Biochemist: The target is a polyhydroxyalkanoic acid system family protein from a Xanthomonadales bacterium.

Target sequence: MSSILIIHQHNCSKNEACQRAEHMLDDIANDYNLKIEHDGDGQIYFSGSGIQGEVEINHEEIHISASLGFLMLAFKPIISDKIKNKLEEIF

Starting nanobody, numbered sequentially: EVQLVESGGGLVQAGGSLRLSCAASGSDLGIFSMRWYRQAPGKQRELVASIRISGSTEYVDSVKGRFTISRDNAENTLYLQMNSLKPEDTAVYYCWDPLAFLGPPGYWGQGTQVTVSS

In silico complex, binder last:
Amino acid sequence: MSSILIIHQHNCSKNEACQRAEHMLDDIANDYNLKIEHDGDGQIYFSGSGIQGEVEINHEEIHISASLGFLMLAFKPIISDKIKNKLEEIF
Amino acid sequence: EVQLVESGGGLVQAGGSLRLSCAASGSDLGIFSMRWYRQAPGKQRELVASIRISGSTEYVDSVKGRFTISRDNAENTLYLQMNSLKPEDTAVYYCWDPLAFLGPPGYWGQGTQVTVSS
Repeated sequence: MSSILIIHQHNCSKNEACQRAEHMLDDIANDYNLKIEHDGDGQIYFSGSGIQGEVEINHEEIHISASLGFLMLAFKPIISDKIKNKLEEIF
Repeated sequence: EVQLVESGGGLVQAGGSLRLSCAASGSDLGIFSMRWYRQAPGKQRELVASIRISGSTEYVDSVKGRFTISRDNAENTLYLQMNSLKPEDTAVYYCWDPLAFLGPPGYWGQGTQVTVSS
């Protein structure tokens, strides 16, 4: 099983970081047909197309963990880079 | 295909301790958040403790200072150390991960019974 683990610093309030991250995830979800589930307090889950993952937003950092199914392994570097670039754009 | 198996429950006198375990298969517990819930007879299931991806922990007020959530990523196992147990802690305890949340109709294991006598 292959995974993506990303930690990114942010300098905004937790509430603002949550809003930006949710917007980013909505855009990605539309592009890749992912389902997004919000659990409140900076916890977001996503699934679909052979990807399952979780986002945690706290006061200083955003943590993203994703597990990739076998058919998605070839896309791991692309997915990882897209997420990192988006985080740099919005934080 | 994710399976969560709870164990470590039992009957204990008030003031005693128990350590619950949750073994996972088909999932890597080390990269996702994990939680313990409990359900007492006639009540709805309630959150007891959580550990987030970052390792940050949270507890419901009634167990703060008495319960400790932790995990061992090498063993792919989640723990709940329960100290100073009270009769109010009597319940079936369940572990939880995001795959259970996203899976078919709120996947839950069988849980482990904790009974605290006065």

All structures and binding effects here come from computation rather than measurement.

What does the nanobody mutation F32L do?

Structural biologist: Phe32, in CDR1, lies against the target's strand residues Gly53, Glu54, Ser65 and Ser67. Leucine brings a large predicted loss. The model cannot place the variant reliably, perhaps because a branched side chain covers this surface less well than a flat ring.

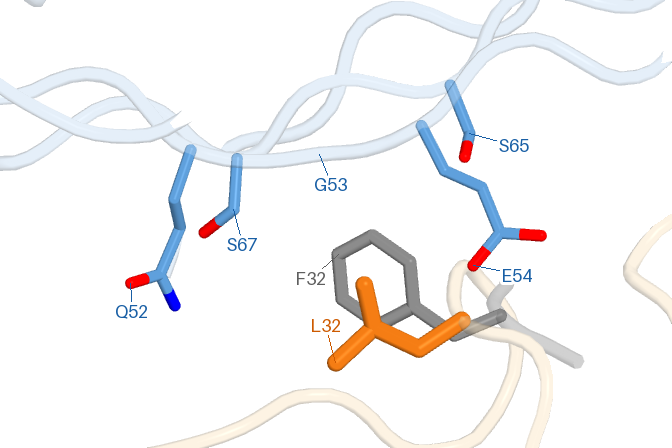
F32L near target Gly53, Glu54, Ser65 and Ser67, with the old side chain gray, the new one orange and target residues blue. Here and below, any dashes link polar atoms that lie close in one sampled model; some don't hold up in repeat predictions, and the text doesn't count them.

Biochemist: What about L29R, also in CDR1?

Structural biologist: Leu29 has no consistent contact with the target. The predicted effect is positive, and L29R enters the parent sequence. Arg29 only grazes target Gln52. Elsewhere, binder Ile53 gains packing with target Glu56 and Ile64, and binder Leu99 with target Gly53, while other contacts lapse. The benefit may be indirect.

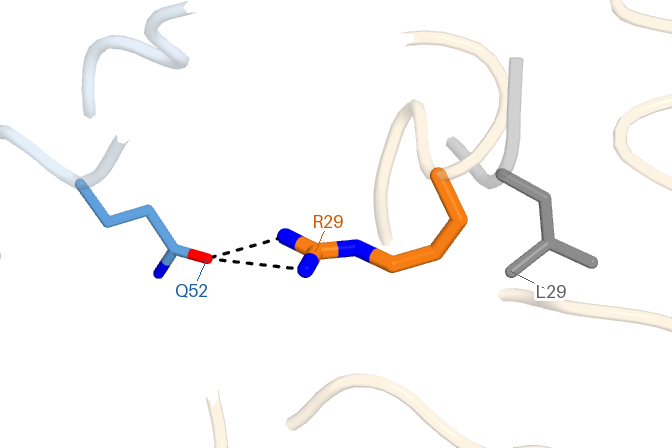
L29R beside target Gln52.

Biochemist: How does I53L fare in CDR2?

Structural biologist: Ile53 touches target Glu54, Glu56, His63 and Ile64, and its backbone hydrogen-bonds to Glu56. Predicted binding is about the same, so the parent sequence stays. Leucine keeps that bond and trades packing on Glu56 for target Ser65, suggesting that either aliphatic shape fits.

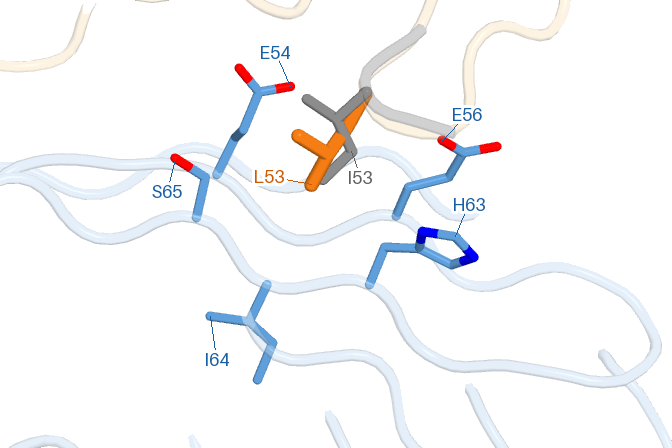
I53L among target Glu54, Glu56, His63, Ile64 and Ser65.

Biochemist: And L99V, in CDR3?

Structural biologist: Leu99 rests on target Tyr45, Gln52 and Gly53. The predicted effect is neutral, and leucine is retained. Valine still reaches Tyr45 and Gln52, so the Gly53 contact seems dispensable.

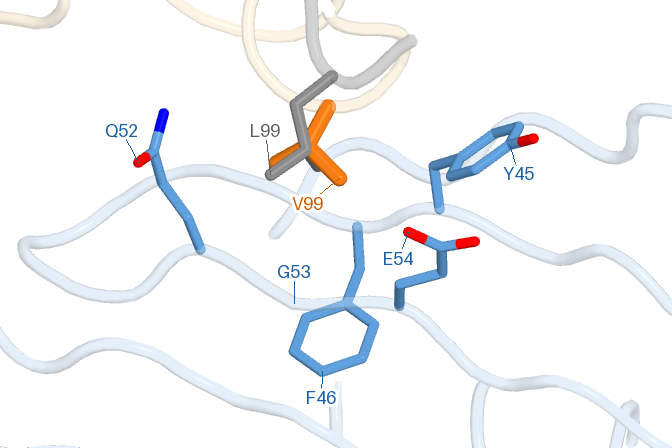
L99V with target Tyr45, Gln52 and Gly53.

Biochemist: What if R52Y and L99Q come together?

Structural biologist: Arg52, in CDR2, forms a salt bridge with target Asp41, hydrogen-bonds to its backbone and lies against Gln43 and Glu56, near the target's positive Lys14. Leu99 sits as before. The model finds little difference, so neither mutation is kept. Tyr52 preserves the packing, and Gln99 hydrogen-bonds to the backbone of target Gly53. Relief from Lys14 repulsion might offset the lost salt bridge, but the pairing obscures individual effects.

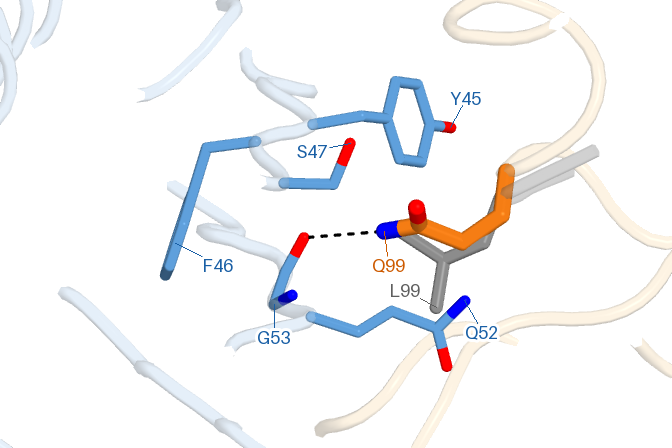
L99Q with target Tyr45, Gln52 and Gly53.

Biochemist: What happens with R52K and S54K?

Structural biologist: Arg52 has those same partners, while nearby Ser54 hydrogen-bonds to target Glu56 through both backbone and side chain and touches target His63. The variant is far less likely to bind, by the model, and has no dependable pose. Lysines may fail to reproduce those hydrogen bonds despite a charge that suits this acidic patch. Either mutation could be responsible.

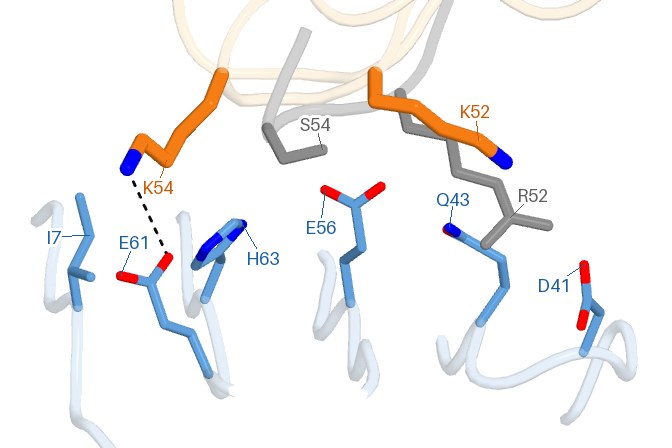
R52K and S54K near target Asp41, Gln43, Glu56 and His63.

Biochemist: How about S33W with R52W?

Structural biologist: Ser33, in CDR1, hydrogen-bonds to target Glu54 through its backbone and hydroxyl, and Arg52 pairs with target Asp41. The predicted effect is strongly negative. No convincing complex emerges, possibly because two bulky rings crowd this polar patch.

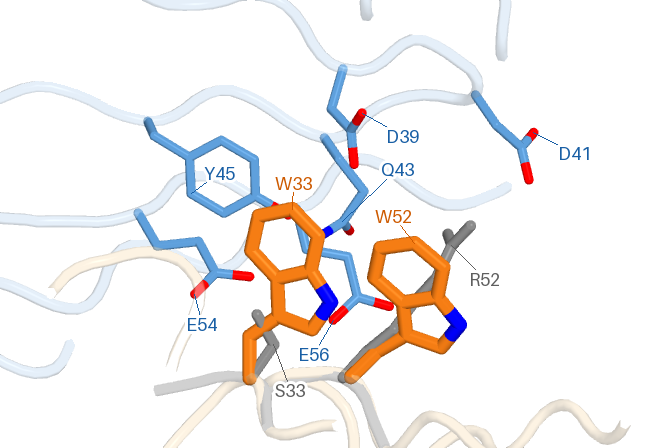
S33W and R52W, overlaid on the earlier design's pose, near target Asp41, Gln43, Glu54 and Glu56.

Biochemist: And S33Y on its own?

Structural biologist: This replaces the serine that bonds to target Glu54. It gives a large predicted loss, with the binding geometry unresolved. Here position 33 is isolated, and the likely lesson is that a hydroxyl on a long ring cannot replace one close to the backbone.

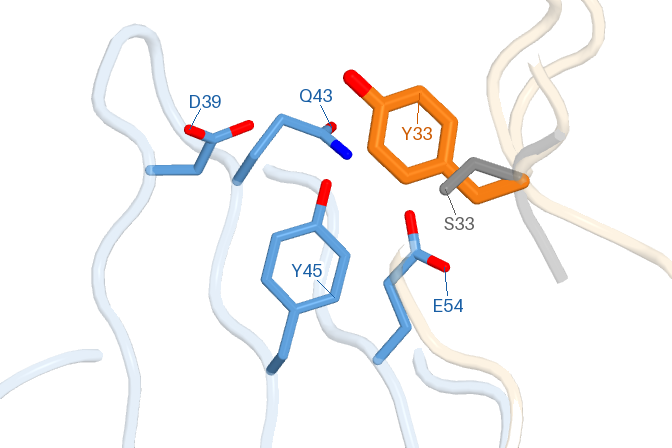
S33Y, overlaid on the earlier design's pose, near target Asp39, Gln43, Tyr45 and Glu54.

Biochemist: What does F32L do now that the parent sequence carries Arg29?

Structural biologist: Phe32 covers its earlier patch plus target Ala66. The predicted effect is again strongly negative, without a trustworthy pose. Arg29 apparently cannot compensate for the missing ring.

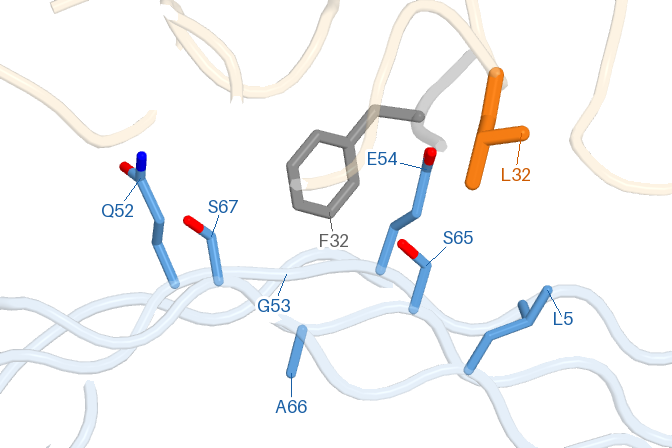
F32L with target Gly53, Glu54, Ser65, Ala66 and Ser67.

Biochemist: What comes of M34A with G103S?

Structural biologist: Neither Met34 in CDR1 nor Gly103 in CDR3 touches the target steadily. The pair yields a predicted gain, and both join the parent sequence. Ala34 makes no lasting contact either, and Ser103 just brushes target Gln52. Binder Arg52 regains a hydrogen bond to target Gln43 and binder Trp96 returns to target Tyr45, while binder Ile31 and Ile53 lose some packing. The loops may settle differently, though neither mutation can be credited alone.

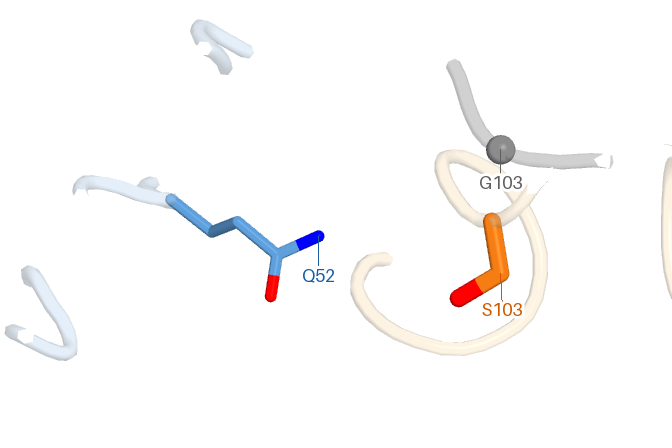
G103S beside target Gln52.

Biochemist: What about D28S and S54Y?

Structural biologist: Asp28, in CDR1, hydrogen-bonds to target Ser3, and Ser54 to target Glu56. By the model, this variant is much less likely to bind, and its placement is uncertain. Both trials replacing Ser54 fare badly, which suggests that its small size or hydroxyl matters, but each includes another mutation.

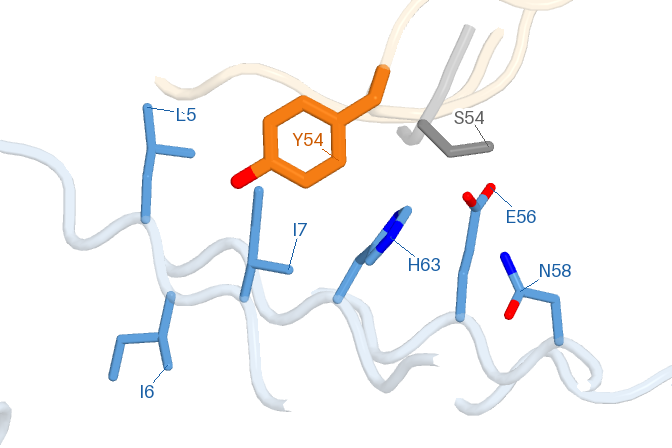
S54Y near target Ile7, Glu56, Asn58 and His63.

Biochemist: How do I31R and F32K fare?

Structural biologist: The backbone of Ile31 hydrogen-bonds to target Ser65, part of the patch under Phe32. The result is a predicted loss. Arg31 keeps the backbone bond, but Lys32 merely skims target Glu54. Lost aromatic packing is the probable cause, consistent with F32L, although I31R may contribute.

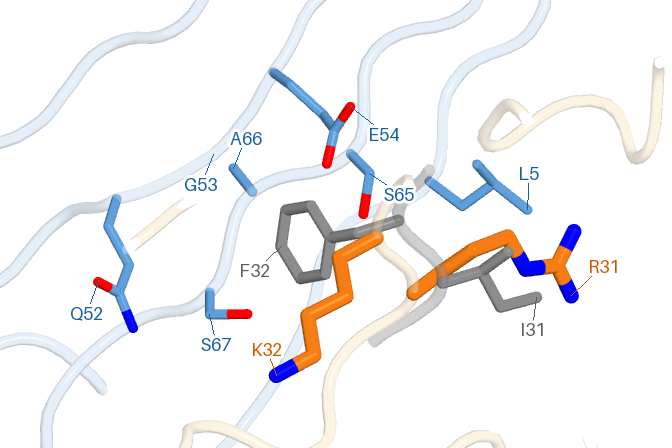
I31R and F32K near target Leu5, Glu54, Ser65 and Ser67.

Biochemist: And S33Y, with Ala34 now next door?

Structural biologist: Ser33 still makes its hydrogen bonds to target Glu54. Tyrosine again causes a large predicted loss, and the model settles on no clear arrangement. The smaller neighbor does not appear to make room for a ring.

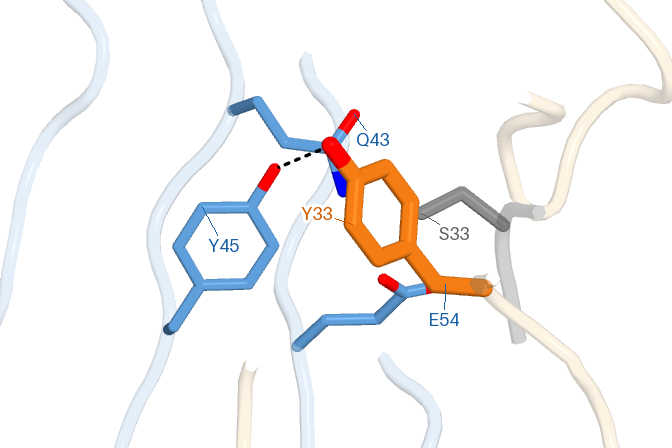
S33Y with target Gln43, Tyr45 and Glu54.

Biochemist: What follows from R29L with L102A?

Structural biologist: Arg29 now hydrogen-bonds through its backbone to target Ser67, and Leu102, in CDR3, leans on target Tyr45 and Ser47. The predicted effect is strongly negative. Leu29 has no stable contact, Ala102 only grazes target Lys35 and Ser47, and binder Asp28 loses its bond to target Ser3. Undoing an earlier gain and trimming a hydrophobic contact could both contribute.

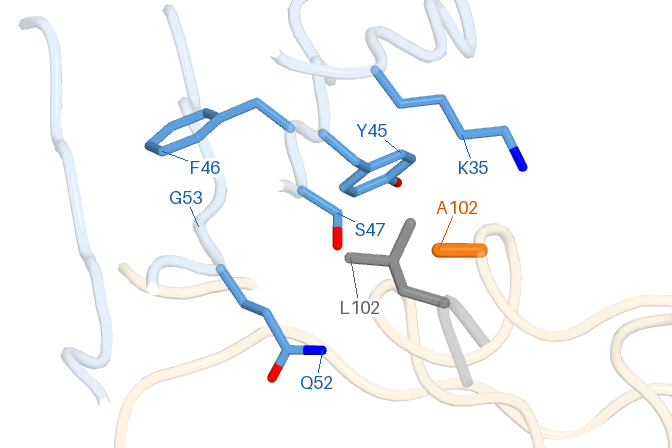
L102A near target Lys35, Tyr45 and Ser47.

Biochemist: What about S33K with L102T?

Structural biologist: Ser33 bonds to target Glu54, and Leu102 contacts target Tyr45 and Ser47. This pair is far less likely to bind, by the model, and offers no reliable pose to inspect. Lysine may be too long for position 33 despite its attraction to glutamate, though threonine could also cost packing.

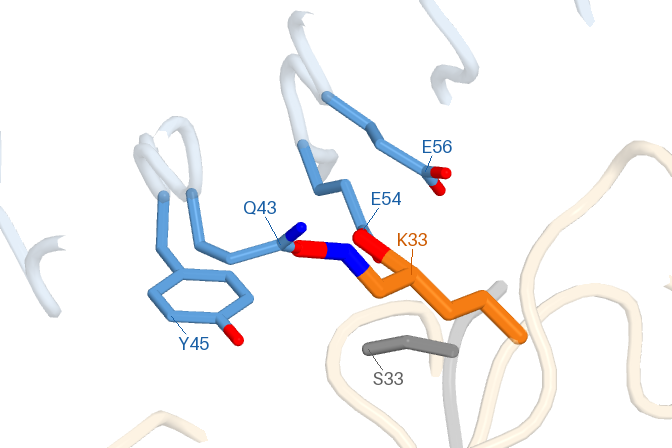
S33K near target Gln43, Tyr45, Glu54 and Glu56.

Biochemist: And D28G?

Structural biologist: Asp28 has its hydrogen bond to target Ser3. Predicted binding is essentially unchanged, so the parent sequence stands. Gly28 makes only glancing contact with target Met1, implying that the bond adds little.

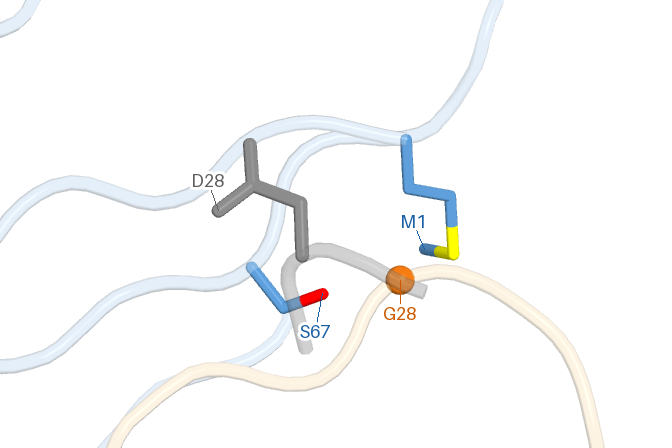
D28G, with the old binder overlaid on the new pose, near target Met1 and Ser67.

Biochemist: Which design is best overall?

Structural biologist: The one carrying L29R, M34A and G103S, a large predicted gain over the start with a confidently modelled interface.

Its sequence is: EVQLVESGGGLVQAGGSLRLSCAASGSDRGIFSARWYRQAPGKQRELVASIRISGSTEYVDSVKGRFTISRDNAENTLYLQMNSLKPEDTAVYYCWDPLAFLSPPGYWGQGTQVTVSS

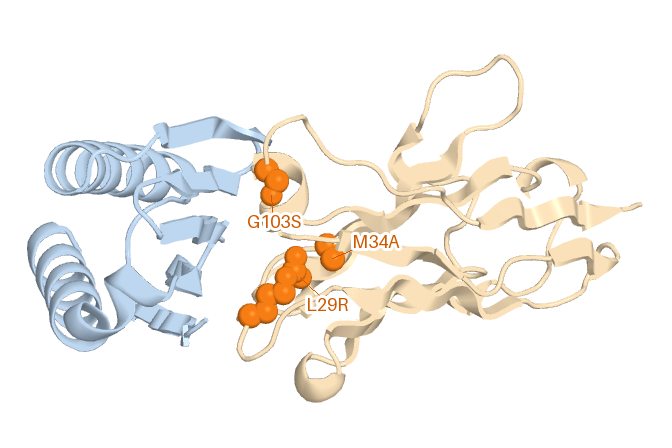
The final complex, with the target pale blue, the binder pale orange and side chains that differ from the start as orange spheres.

Biochemist: So what does this target want from a binder?

Structural biologist: The predictions favor close packing and hydrogen bonding along the target's strands. That means an aromatic ring at binder position 32, a small serine at 33 for target Glu54 and, less certainly, another at 54 for target Glu56. Binder position 53 accepts isoleucine or leucine. Binder Arg35 and Arg52 pair with target Asp39 and Asp41, although Arg35 is untested and tyrosine at 52 is tolerated alongside L99Q.

Around target Tyr45, the modelled interface is hydrophobic, built from binder Trp96, Pro98, Phe101 and Leu102. Binder positions 28 and 99 allow some variation, and the predictions prefer Arg29 and the combination of Ala34 with Ser103, despite their sparse contacts. They argue against removing the ring at 32 or enlarging 33 and, from paired mutations only, against enlarging 54 or shrinking 102.